# Shaping an antibody against a metal-sensitive repressor

The target is a metal-sensitive transcriptional repressor from Thermosporothrix, or possibly one domain of it. Its site combines helical surfaces rich in arginine and lysine with a largely hydrophobic loop. The binder is an antibody Fv, a pair of heavy-chain and light-chain variable domains.

Target sequence: MKEQERYEYLRRQIRKECKRIRQLLRDGVTPEHARTIRRCNQRIAQCVLQLDQCIGRDRTDDILARIYIRLGLVNVNVRSLTPSVIAEIHE

Starting design: VH: QVQLVQSGAEVKKPGASVKVSCRASGYTFTDYGISWVRQAPGQGLEWMGWIIPYDDDTDYSQKLQGRVTMTTDTSTNTVYMELRTLQSDDTAVYYCARLDGFGEDSPAPGTMDVWGQGTTVTVSS VL: DVVMTQSPLSLPVTLGQPASISCRSSQSLLNLLGITLLNWFQQGPGQSPRRLIYKVSNRASGVPDRFSGSGSGTDFTLKISRVEAEDVGVYYCMQNYLQLFTFGGGTKVEIK

Predicted starting complex, target first:
Amino acid sequence: MKEQERYEYLRRQIRKECKRIRQLLRDGVTPEHARTIRRCNQRIAQCVLQLDQCIGRDRTDDILARIYIRLGLVNVNVRSLTPSVIAEIHE
Amino acid sequence: QVQLVQSGAEVKKPGASVKVSCRASGYTFTDYGISWVRQAPGQGLEWMGWIIPYDDDTDYSQKLQGRVTMTTDTSTNTVYMELRTLQSDDTAVYYCARLDGFGEDSPAPGTMDVWGQGTTVTVSS
Amino acid sequence: DVVMTQSPLSLPVTLGQPASISCRSSQSLLNLLGITLLNWFQQGPGQSPRRLIYKVSNRASGVPDRFSGSGSGTDFTLKISRVEAEDVGVYYCMQNYLQLFTFGGGTKVEIK
Repeated sequence: MKEQERYEYLRRQIRKECKRIRQLLRDGVTPEHARTIRRCNQRIAQCVLQLDQCIGRDRTDDILARIYIRLGLVNVNVRSLTPSVIAEIHE
Repeated sequence: QVQLVQSGAEVKKPGASVKVSCRASGYTFTDYGISWVRQAPGQGLEWMGWIIPYDDDTDYSQKLQGRVTMTTDTSTNTVYMELRTLQSDDTAVYYCARLDGFGEDSPAPGTMDVWGQGTTVTVSS
Repeated sequence: DVVMTQSPLSLPVTLGQPASISCRSSQSLLNLLGITLLNWFQQGPGQSPRRLIYKVSNRASGVPDRFSGSGSGTDFTLKISRVEAEDVGVYYCMQNYLQLFTFGGGTKVEIK
């Protein structure tokens, strides 16, 4: 897979999972929704590891911050938190 | 001064598509987002989606997902909104509006601080 | 989904008198930063909307101080301390919870 195509795929997957988390928050959080959010965060974490290998950690952090801010899912320090601020809030 | 100027009125038949343009001036085009809002005759405002010209990032209302596409042309500082498979209830005035707060230096979500003049789209047999 | 409900739908008012418009959301609008992004817009007859209030209570540039916003949680209010002829039009609240927007149904302010 060309590096540019892998980068775009991983970015799209991260954004897709973030949008799903956002929708679950807007629908109201239930125990079922919380489990789904945790699975979304696990998939994001997997994509992040691959993106680190593709473009390096500094550029990955910039992309994550932009995605989170634009969707209203603010995460001040993506690497030092569990993959989702939402999961921490509900625990 | 910040200005958004939209393309002229359109008359379309059901099933057609419409593409409305919104040309920005008076600010750095790639520093702000653009939102689209429509208003059916005698009715309230309905949000359609937003686009960030910096990297063409988009988000659409759930109601219109799959029928709407927003694009940019940074060489002309213009945003386009295309609505496909038109029906009579798509008859409305379509507005573009600038989003402040989506800039790289603002963590707050944006609001629509400057509005275009509106574009009337009429869908009739 | 987030539903915004405005009342009243129509508000006839005497010039120089106060006006108050209510907006209620179906859920809290408090975001992850502790910020409530509730906005108010004004649309005069035949005109494009314009922003009046952002973040519940902050007046946009050029908006007279007779306009004020307040509220928290799910209940929000726009007040005009002394209605002037130029204030005729429809007022909309708008939520911005997690960067997806919903307008209220509008309140028509008219001079009686």

The structures are predictions, and every verdict on binding is computed from them, not measured. Numbering runs sequentially along each chain, and residues without a heavy-chain or light-chain label belong to the target.

Initially, aspartates in the binder's CDR-H2 loop face target Arg11, Arg15, Lys19, Arg22 and Arg70. CDR-L3 lies across Arg22 and Arg26, while CDR-L1 reaches Leu73 and Val74. Each step alters the best design so far, called the parent.

## Step 1: Heavy-chain 55, 59 and 104

The heavy chain takes serine in place of Asp55, glutamine in place of Asp59 and lysine in place of Glu104. The first aspartate forms salt bridges with target Arg11 and Arg70, the second with Lys19 and Arg22, and the glutamate grazes Arg66.

Relative to the parent, these substitutions make a far poorer predicted binder, and they are dropped. No reliable pose emerges. Removing negative charge opposite so positive a surface is the likely cause.

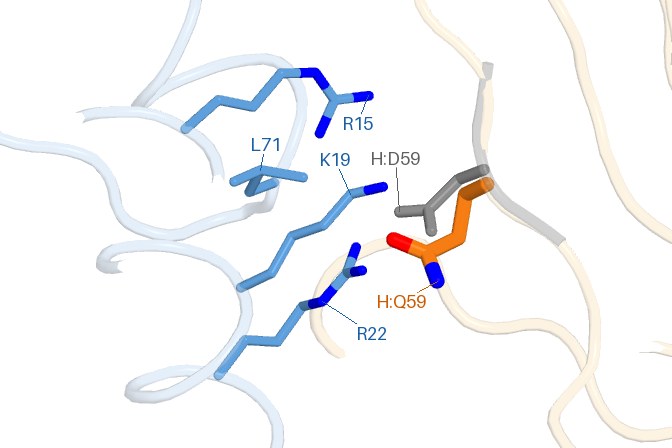
Glutamine (orange) in place of heavy-chain Asp59 (gray), overlaid on the parent's pose near target Lys19 and Arg22 (blue). These views use one predicted model apiece and draw its polar contacts as dashes; a bond that most other predictions lack is treated as absent in the text.

## Step 2: Heavy-chain 57 and 58

Glutamine goes in place of heavy-chain Asp57, which pairs with target Arg15 and Arg70, and valine in place of heavy-chain Thr58, whose backbone hydrogen-bonds to Arg15.

As a result, predicted affinity is lost, and the parent stays. Valine keeps the backbone bond, but glutamine merely rests against Arg15. New aromatic packing on Arg66 and Arg70 apparently fails to compensate.

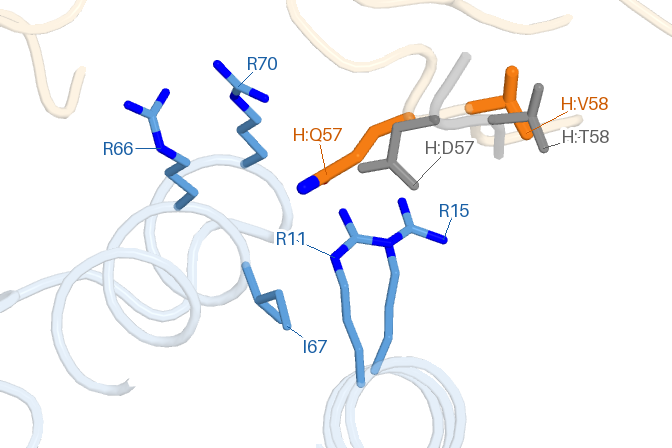
Glutamine and valine in place of heavy-chain Asp57 and Thr58, near target Arg15 and Arg70.

## Step 3: Light-chain 27 and 32

Lysine goes in place of light-chain Gln27, which brushes target Leu25 and Arg26, and threonine in place of light-chain Leu32, which leans on Leu73.

Compared with the parent, this variant shows a loss of computed affinity and is set aside. Its placement is uncertain, but lysine may repel Arg26, and threonine offers Leu73 less hydrophobic surface.

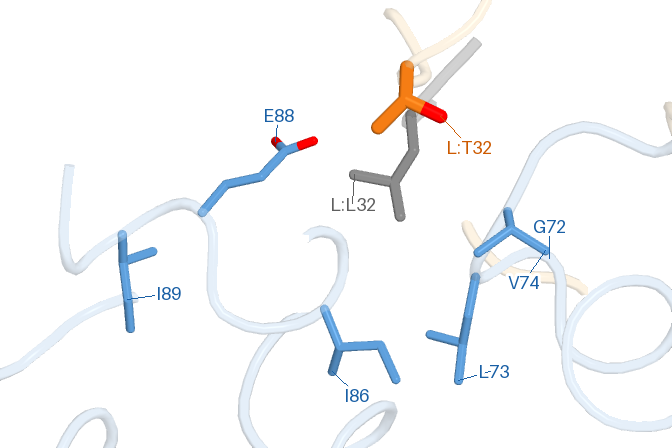
Threonine in place of light-chain Leu32, near target Leu73 and Val74.

## Step 4: Heavy-chain 103 and light-chain 95

Here phenylalanine in place of heavy-chain Gly103 is examined, with aspartate in place of light-chain Gln95. The glycine has no lasting contact, and the glutamine hardly reaches target Arg26.

Predicted binding is enhanced, and this becomes the parent. The phenylalanine lies against Arg70, as heavy-chain Trp50 now does, and the aspartate forms a salt bridge with Arg26. Either added packing or charge pairing could explain the gain.

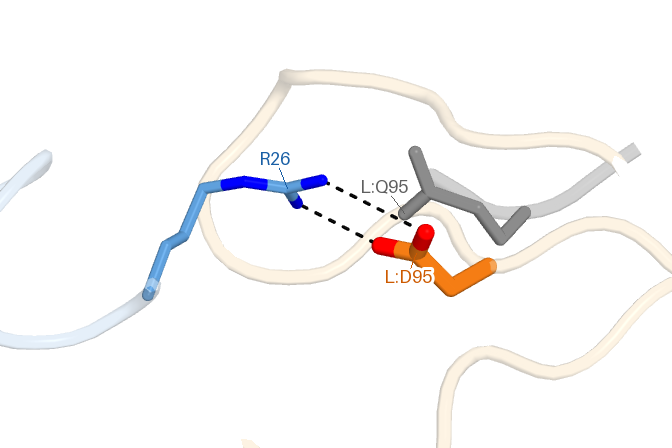
Aspartate in place of light-chain Gln95, beside target Arg26.

## Step 5: Light-chain 33 and 100

Isoleucine goes in place of light-chain Leu33, now against target Asn75, and glycine in place of light-chain Leu100, which packs against Arg22 and Arg26 and bonds to the latter through its backbone.

The pair makes a much poorer modelled binder than the parent, which is kept. No dependable pose appears. Glycine probably removes support for the arginines' hydrocarbon stems and loosens CDR-L3.

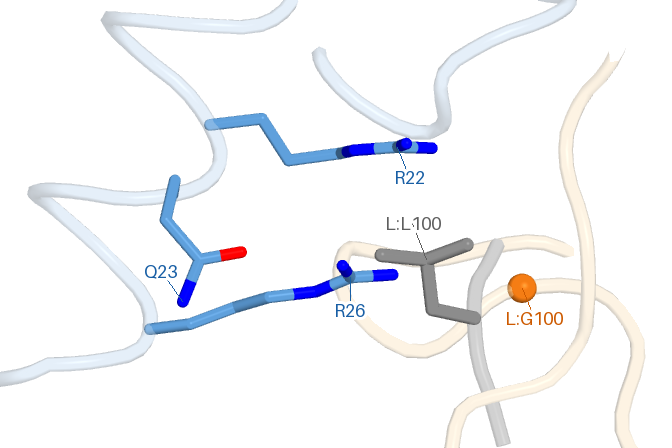
Glycine in place of light-chain Leu100, near target Arg22 and Arg26.

## Step 6: Heavy-chain 58 and 59, light-chain 102

Tryptophan and leucine go in place of heavy-chain Thr58 and Asp59, and asparagine in place of light-chain Thr102. The originals supply, respectively, backbone bonds to target Arg15 and Lys19, salt bridges to Lys19 and Arg22, and a hydrogen bond to Arg26.

Much predicted affinity is lost, so the parent stands. The geometry is unresolved, but leucine cannot pair with positive charges, a plausible cost.

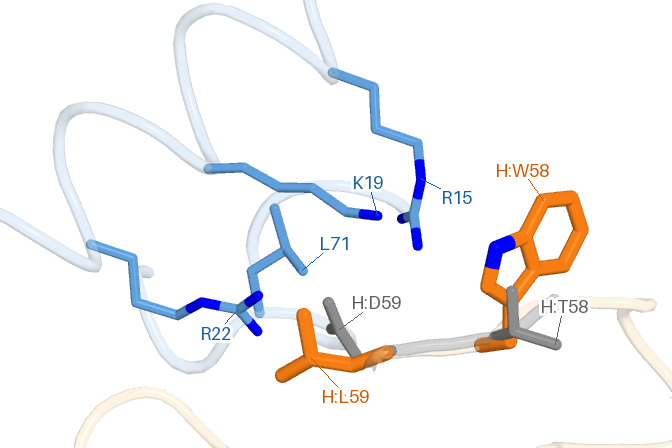
Tryptophan and leucine in place of heavy-chain Thr58 and Asp59, overlaid on the parent's pose near target Arg15, Lys19 and Arg22.

## Step 7: Light-chain 33, 95 and 100

The light chain takes phenylalanine in place of Leu33, leucine in place of Asp95 and asparagine in place of Leu100. The first position touches target Asn75, the second pairs with Arg26, and the third supports Arg22 and Arg26.

Against the parent, the variant shows a large loss of expected affinity and is discarded. It finds no convincing pose, perhaps because Arg26 loses both a countercharge and a hydrophobic neighbor.

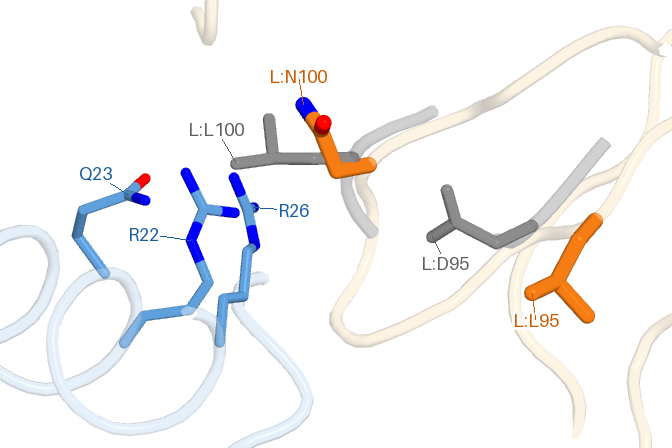
Leucine and asparagine in place of light-chain Asp95 and Leu100, near target Arg22 and Arg26.

## Step 8: Heavy-chain 55 and light-chain 97

This step examines serine in place of heavy-chain Asp55, which pairs with target Arg70, and tryptophan in place of light-chain Tyr97, which holds Arg26 by packing and a backbone bond.

Modelled binding is diminished, and the parent remains. Serine scarcely reaches Arg70, while tryptophan keeps the backbone bond but packs against Val76. CDR-L1 trades Leu73 for Asn75 and Asn77. These contacts seem a poor exchange for a closer hold on the arginines.

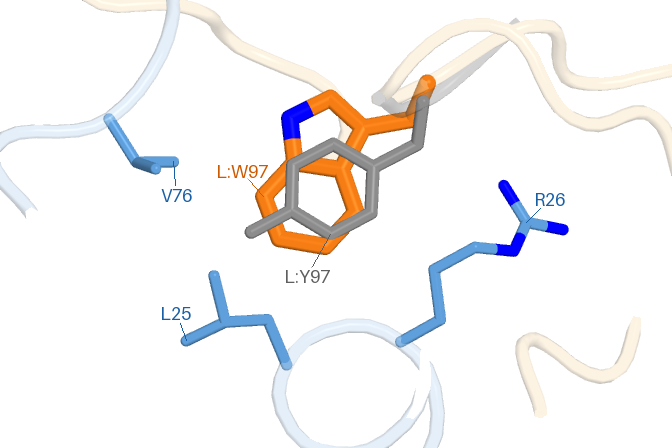
Tryptophan in place of light-chain Tyr97, near target Arg26 and Val76.

## Step 9: Heavy-chain 57 and 104

Glycine goes in place of heavy-chain Asp57, salt-bridged to target Arg15 and Arg70, and glutamine in place of heavy-chain Glu104, now salt-bridged to Arg66.

The result is a roughly equivalent predicted binder, so the parent is retained. Those bridges vanish, as does the bond from light-chain Gln99 to Ile69. Such charge pairs may barely repay the cost of shedding water.

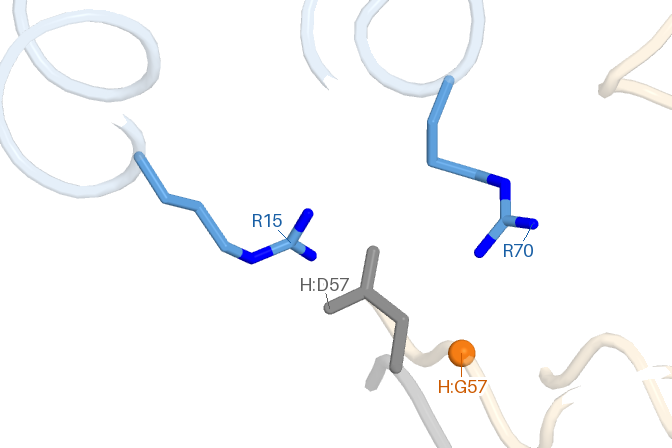
Glycine in place of heavy-chain Asp57, near target Arg15 and Arg70.

## Step 10: Heavy-chain 102, light-chain 95 and 99

Isoleucine goes in place of heavy-chain Phe102, which touches target Arg70, with tyrosine and threonine in place of light-chain Asp95 and Gln99. The aspartate pairs with Arg26, while the glutamine bonds to Ile69's backbone and contacts Leu71.

Computed affinity falls sharply, and nothing is carried forward. With no trustworthy pose, the causes are guesses: tyrosine removes a charge, and threonine may be too short to reach the backbone.

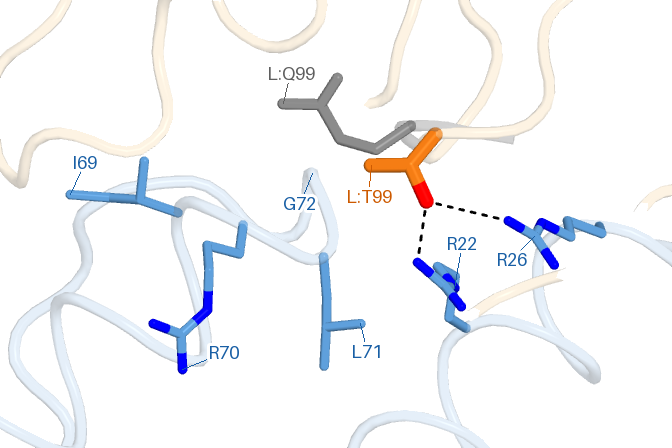
Threonine in place of light-chain Gln99, near target Ile69 and Leu71.

## Step 11: Heavy-chain 57 and light-chain 32

Phenylalanine goes in place of heavy-chain Asp57, the partner of target Arg15 and Arg70, and valine in place of light-chain Leu32, which contacts Leu73.

This binder shows lower predicted affinity than the parent and is dropped. It sits differently, with phenylalanine against Arg22 and Arg26 and the valine backbone bonded to Arg38. The ring may not fit the original arrangement.

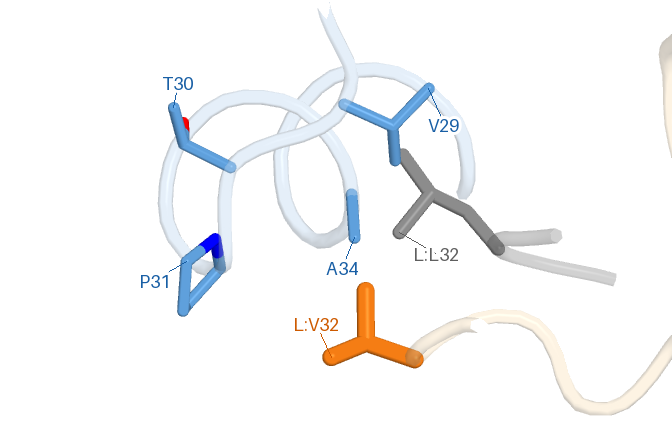
Valine in place of light-chain Leu32, with the parent overlaid on the new pose near target Val29, Pro31 and Ala34.

## Step 12: Heavy-chain 50 and 104

Here glutamate stands in place of heavy-chain Trp50, which rests on target Arg70, and tryptophan in place of heavy-chain Glu104, which pairs with Arg66.

Predicted binding is essentially unaffected, and the parent continues. The new glutamate finds no stable partner, the tryptophan packs against Arg66, and heavy-chain Asp57 gains a bridge to Lys19. Light-chain contacts with Leu73 and Ile69 disappear, so gains and losses may cancel.

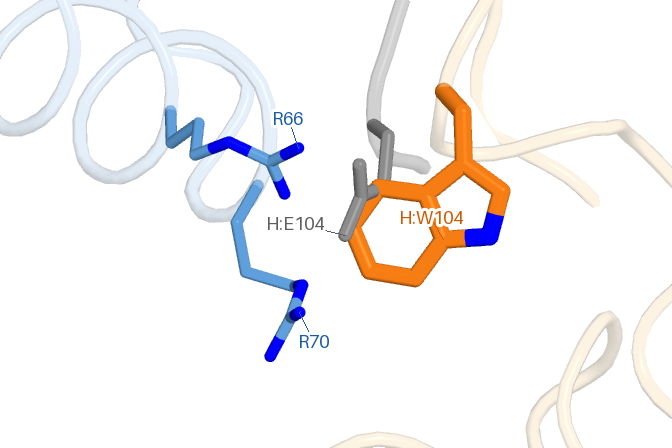
Tryptophan in place of heavy-chain Glu104, with the parent overlaid on the new pose near target Arg66 and Arg70.

## Step 13: Heavy-chain 57 and light-chain 99

Serine goes in place of heavy-chain Asp57, bridged to target Arg15 and Arg70, and asparagine in place of light-chain Gln99, which meets Leu71 and Ile69's backbone.

Relative to the parent, these make a better predicted binder, which becomes the new parent. Serine hydrogen-bonds to Arg70 and packs against it. Asparagine bonds to the backbones of Ile69 and Arg70 and nestles against Leu71 and Gly72. Shorter polar side chains may fit more closely, though neither is tested alone.

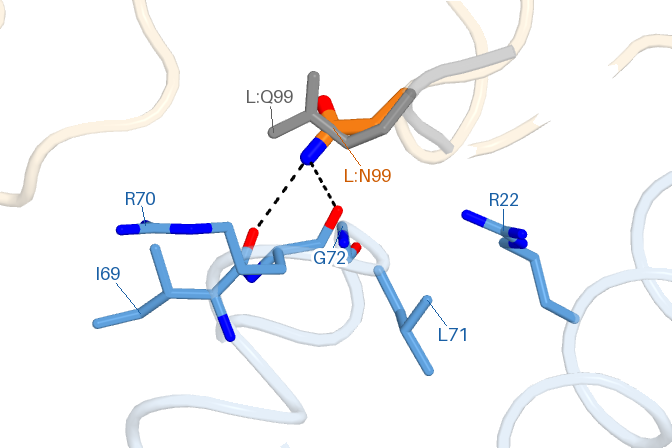
Asparagine in place of light-chain Gln99, beside target Ile69 through Gly72.

## Step 14: Light-chain 95 and 99

Glutamine returns in place of light-chain Asp95, the partner of target Arg26, and glycine goes in place of light-chain Asn99, which grips Ile69 through Gly72.

As a result, much modelled affinity is lost, and the parent stays. The pose is undetermined, plausibly because CDR-L3 gives up anchors on both sides of the site.

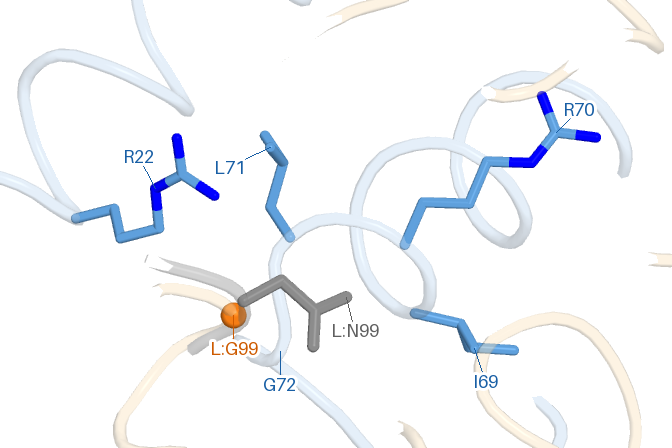
Glycine in place of light-chain Asn99, near target Ile69 through Gly72.

## Step 15: Light-chain 97 and 98

Tryptophan goes in place of light-chain Tyr97, which holds target Arg26, and methionine in place of light-chain Leu98, which lies against Arg22 and Leu25 with a backbone bond to Arg22.

Compared with the parent, the variant shows a steep loss of predicted affinity and is discarded. No clear pose forms, suggesting that this stretch depends on side-chain shape as well as hydrophobicity.

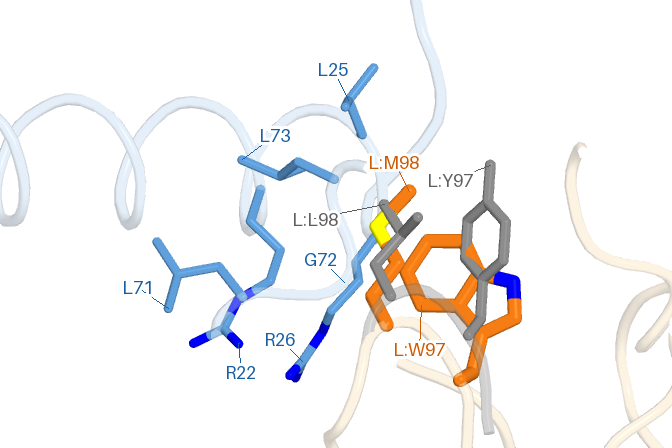
Tryptophan and methionine in place of light-chain Tyr97 and Leu98, near target Arg22, Leu25 and Arg26.

## Step 16: Heavy-chain 106 and 110, light-chain 33

Lysine and serine are examined in place of heavy-chain Ser106 and Gly110, which lack steady contacts, along with lysine in place of light-chain Leu33, which touches target Val74 and Asn75.

Computed binding is enhanced, and the variant becomes the parent. Of the new residues, only the light-chain lysine even grazes the target, at Asn75. Elsewhere, heavy-chain Pro107 gains a backbone bond to Arg70, heavy-chain Phe103 meets Ile69, and heavy-chain Gln62 meets Gln23. The benefit may be indirect, through a resettled CDR-H3.

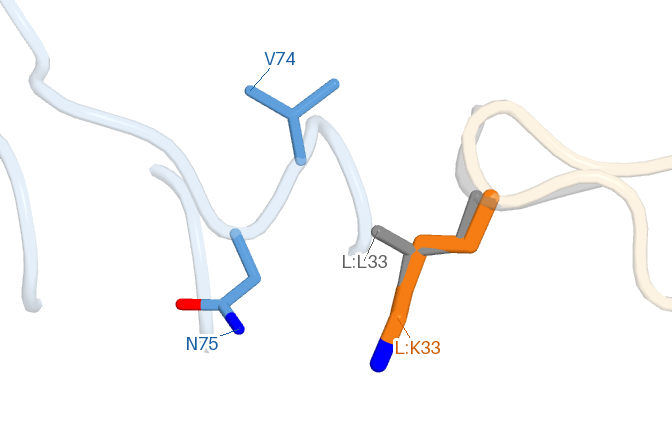
Lysine in place of light-chain Leu33, near target Val74 and Asn75.

## Step 17: Heavy-chain 52 and 57

Alanine and aspartate go in place of heavy-chain Ile52 and Ser57. Both originals pack against target Arg70, and the serine also hydrogen-bonds to it.

The pair makes a poorer predicted binder, so the parent is kept. Aspartate restores bridges to Arg15 and Arg70, but alanine hardly reaches Arg70, and backbone bonds to both arginines disappear. Close fit seems to matter more here than added charge.

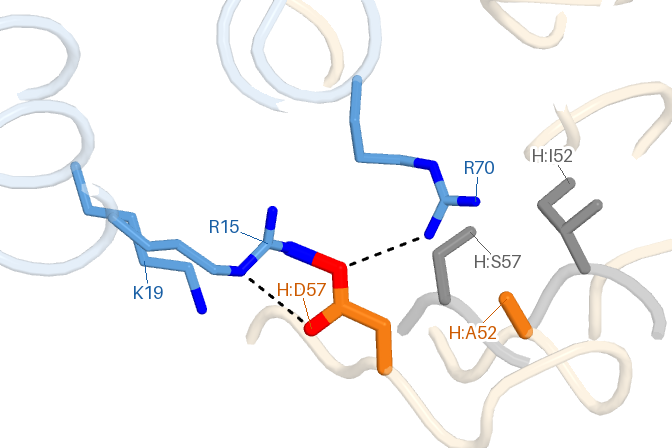
Alanine and aspartate in place of heavy-chain Ile52 and Ser57, near target Arg15 and Arg70.

## Step 18: Heavy-chain 59 and 108, light-chain 98

Glutamate and tryptophan go in place of heavy-chain Asp59 and Ala108, and tyrosine in place of light-chain Leu98. The aspartate pairs with target Lys19 and Arg22, the alanine skims Arg70, and the leucine contacts Arg22 and Leu25.

Expected affinity drops greatly, and the variant is set aside. Yet glutamate keeps the bridges and adds Arg15, tryptophan reaches Val74, and tyrosine extends to Gly72 and Leu73. Heavy-chain contacts with Gln23 and Ile69 are lost, but the contacts do not explain so large a fall.

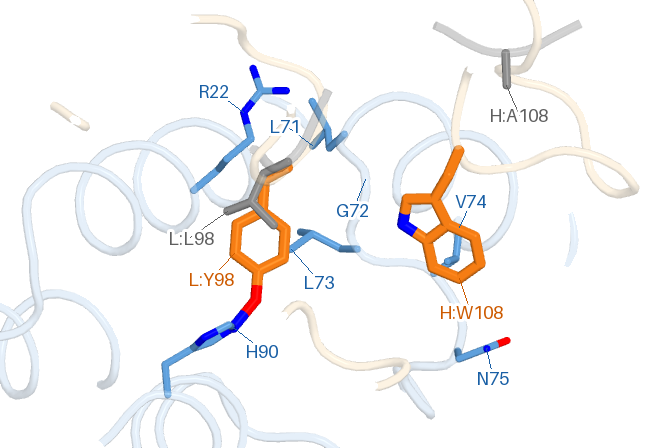
Tyrosine in place of light-chain Leu98 and tryptophan in place of heavy-chain Ala108, near target Arg22, Leu73 and Val74.

## What this target wants

The best design comes from step 16 and also carries the substitutions of steps 4 and 13. It is predicted to bind far better than the start, with a confidently modelled interface.

Final design: VH: QVQLVQSGAEVKKPGASVKVSCRASGYTFTDYGISWVRQAPGQGLEWMGWIIPYDDSTDYSQKLQGRVTMTTDTSTNTVYMELRTLQSDDTAVYYCARLDGFFEDKPAPSTMDVWGQGTTVTVSS VL: DVVMTQSPLSLPVTLGQPASISCRSSQSLLNLKGITLLNWFQQGPGQSPRRLIYKVSNRASGVPDRFSGSGSGTDFTLKISRVEAEDVGVYYCMDNYLNLFTFGGGTKVEIK

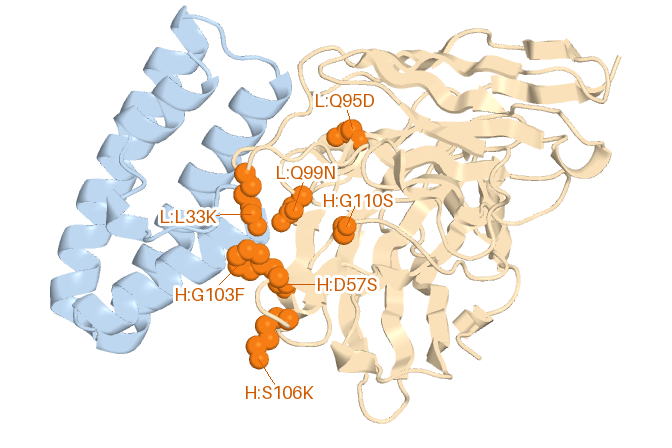
The final complex, with the target pale blue, the binder pale orange and side chains that differ from the start as orange spheres.

Because substitutions come in groups, individual preferences are inferences. Around target Arg22 and Arg26, the predictions favor acids combined with snug packing: heavy-chain Asp59 and light-chain Asp95 supply charge, while light-chain Tyr97, Leu98 and Leu100 supply shape and backbone bonds. A short amide, light-chain Asn99, suits the backbone at Ile69 and Arg70, and hydrophobic light-chain Leu32 covers Leu73.

Around Arg70's side chain, they favor acidic heavy-chain Asp55, hydrophobic heavy-chain Ile52 and small, polar heavy-chain Ser57, with aromatic heavy-chain Phe103 on neighboring Ile69.

The predictions disfavor removing those acids, reshaping the CDR-L3 packing residues or enlarging heavy-chain position 57. Even on this positive surface, extra salt bridges do not guarantee better predicted binding, so the surrounding fit is worth preserving first.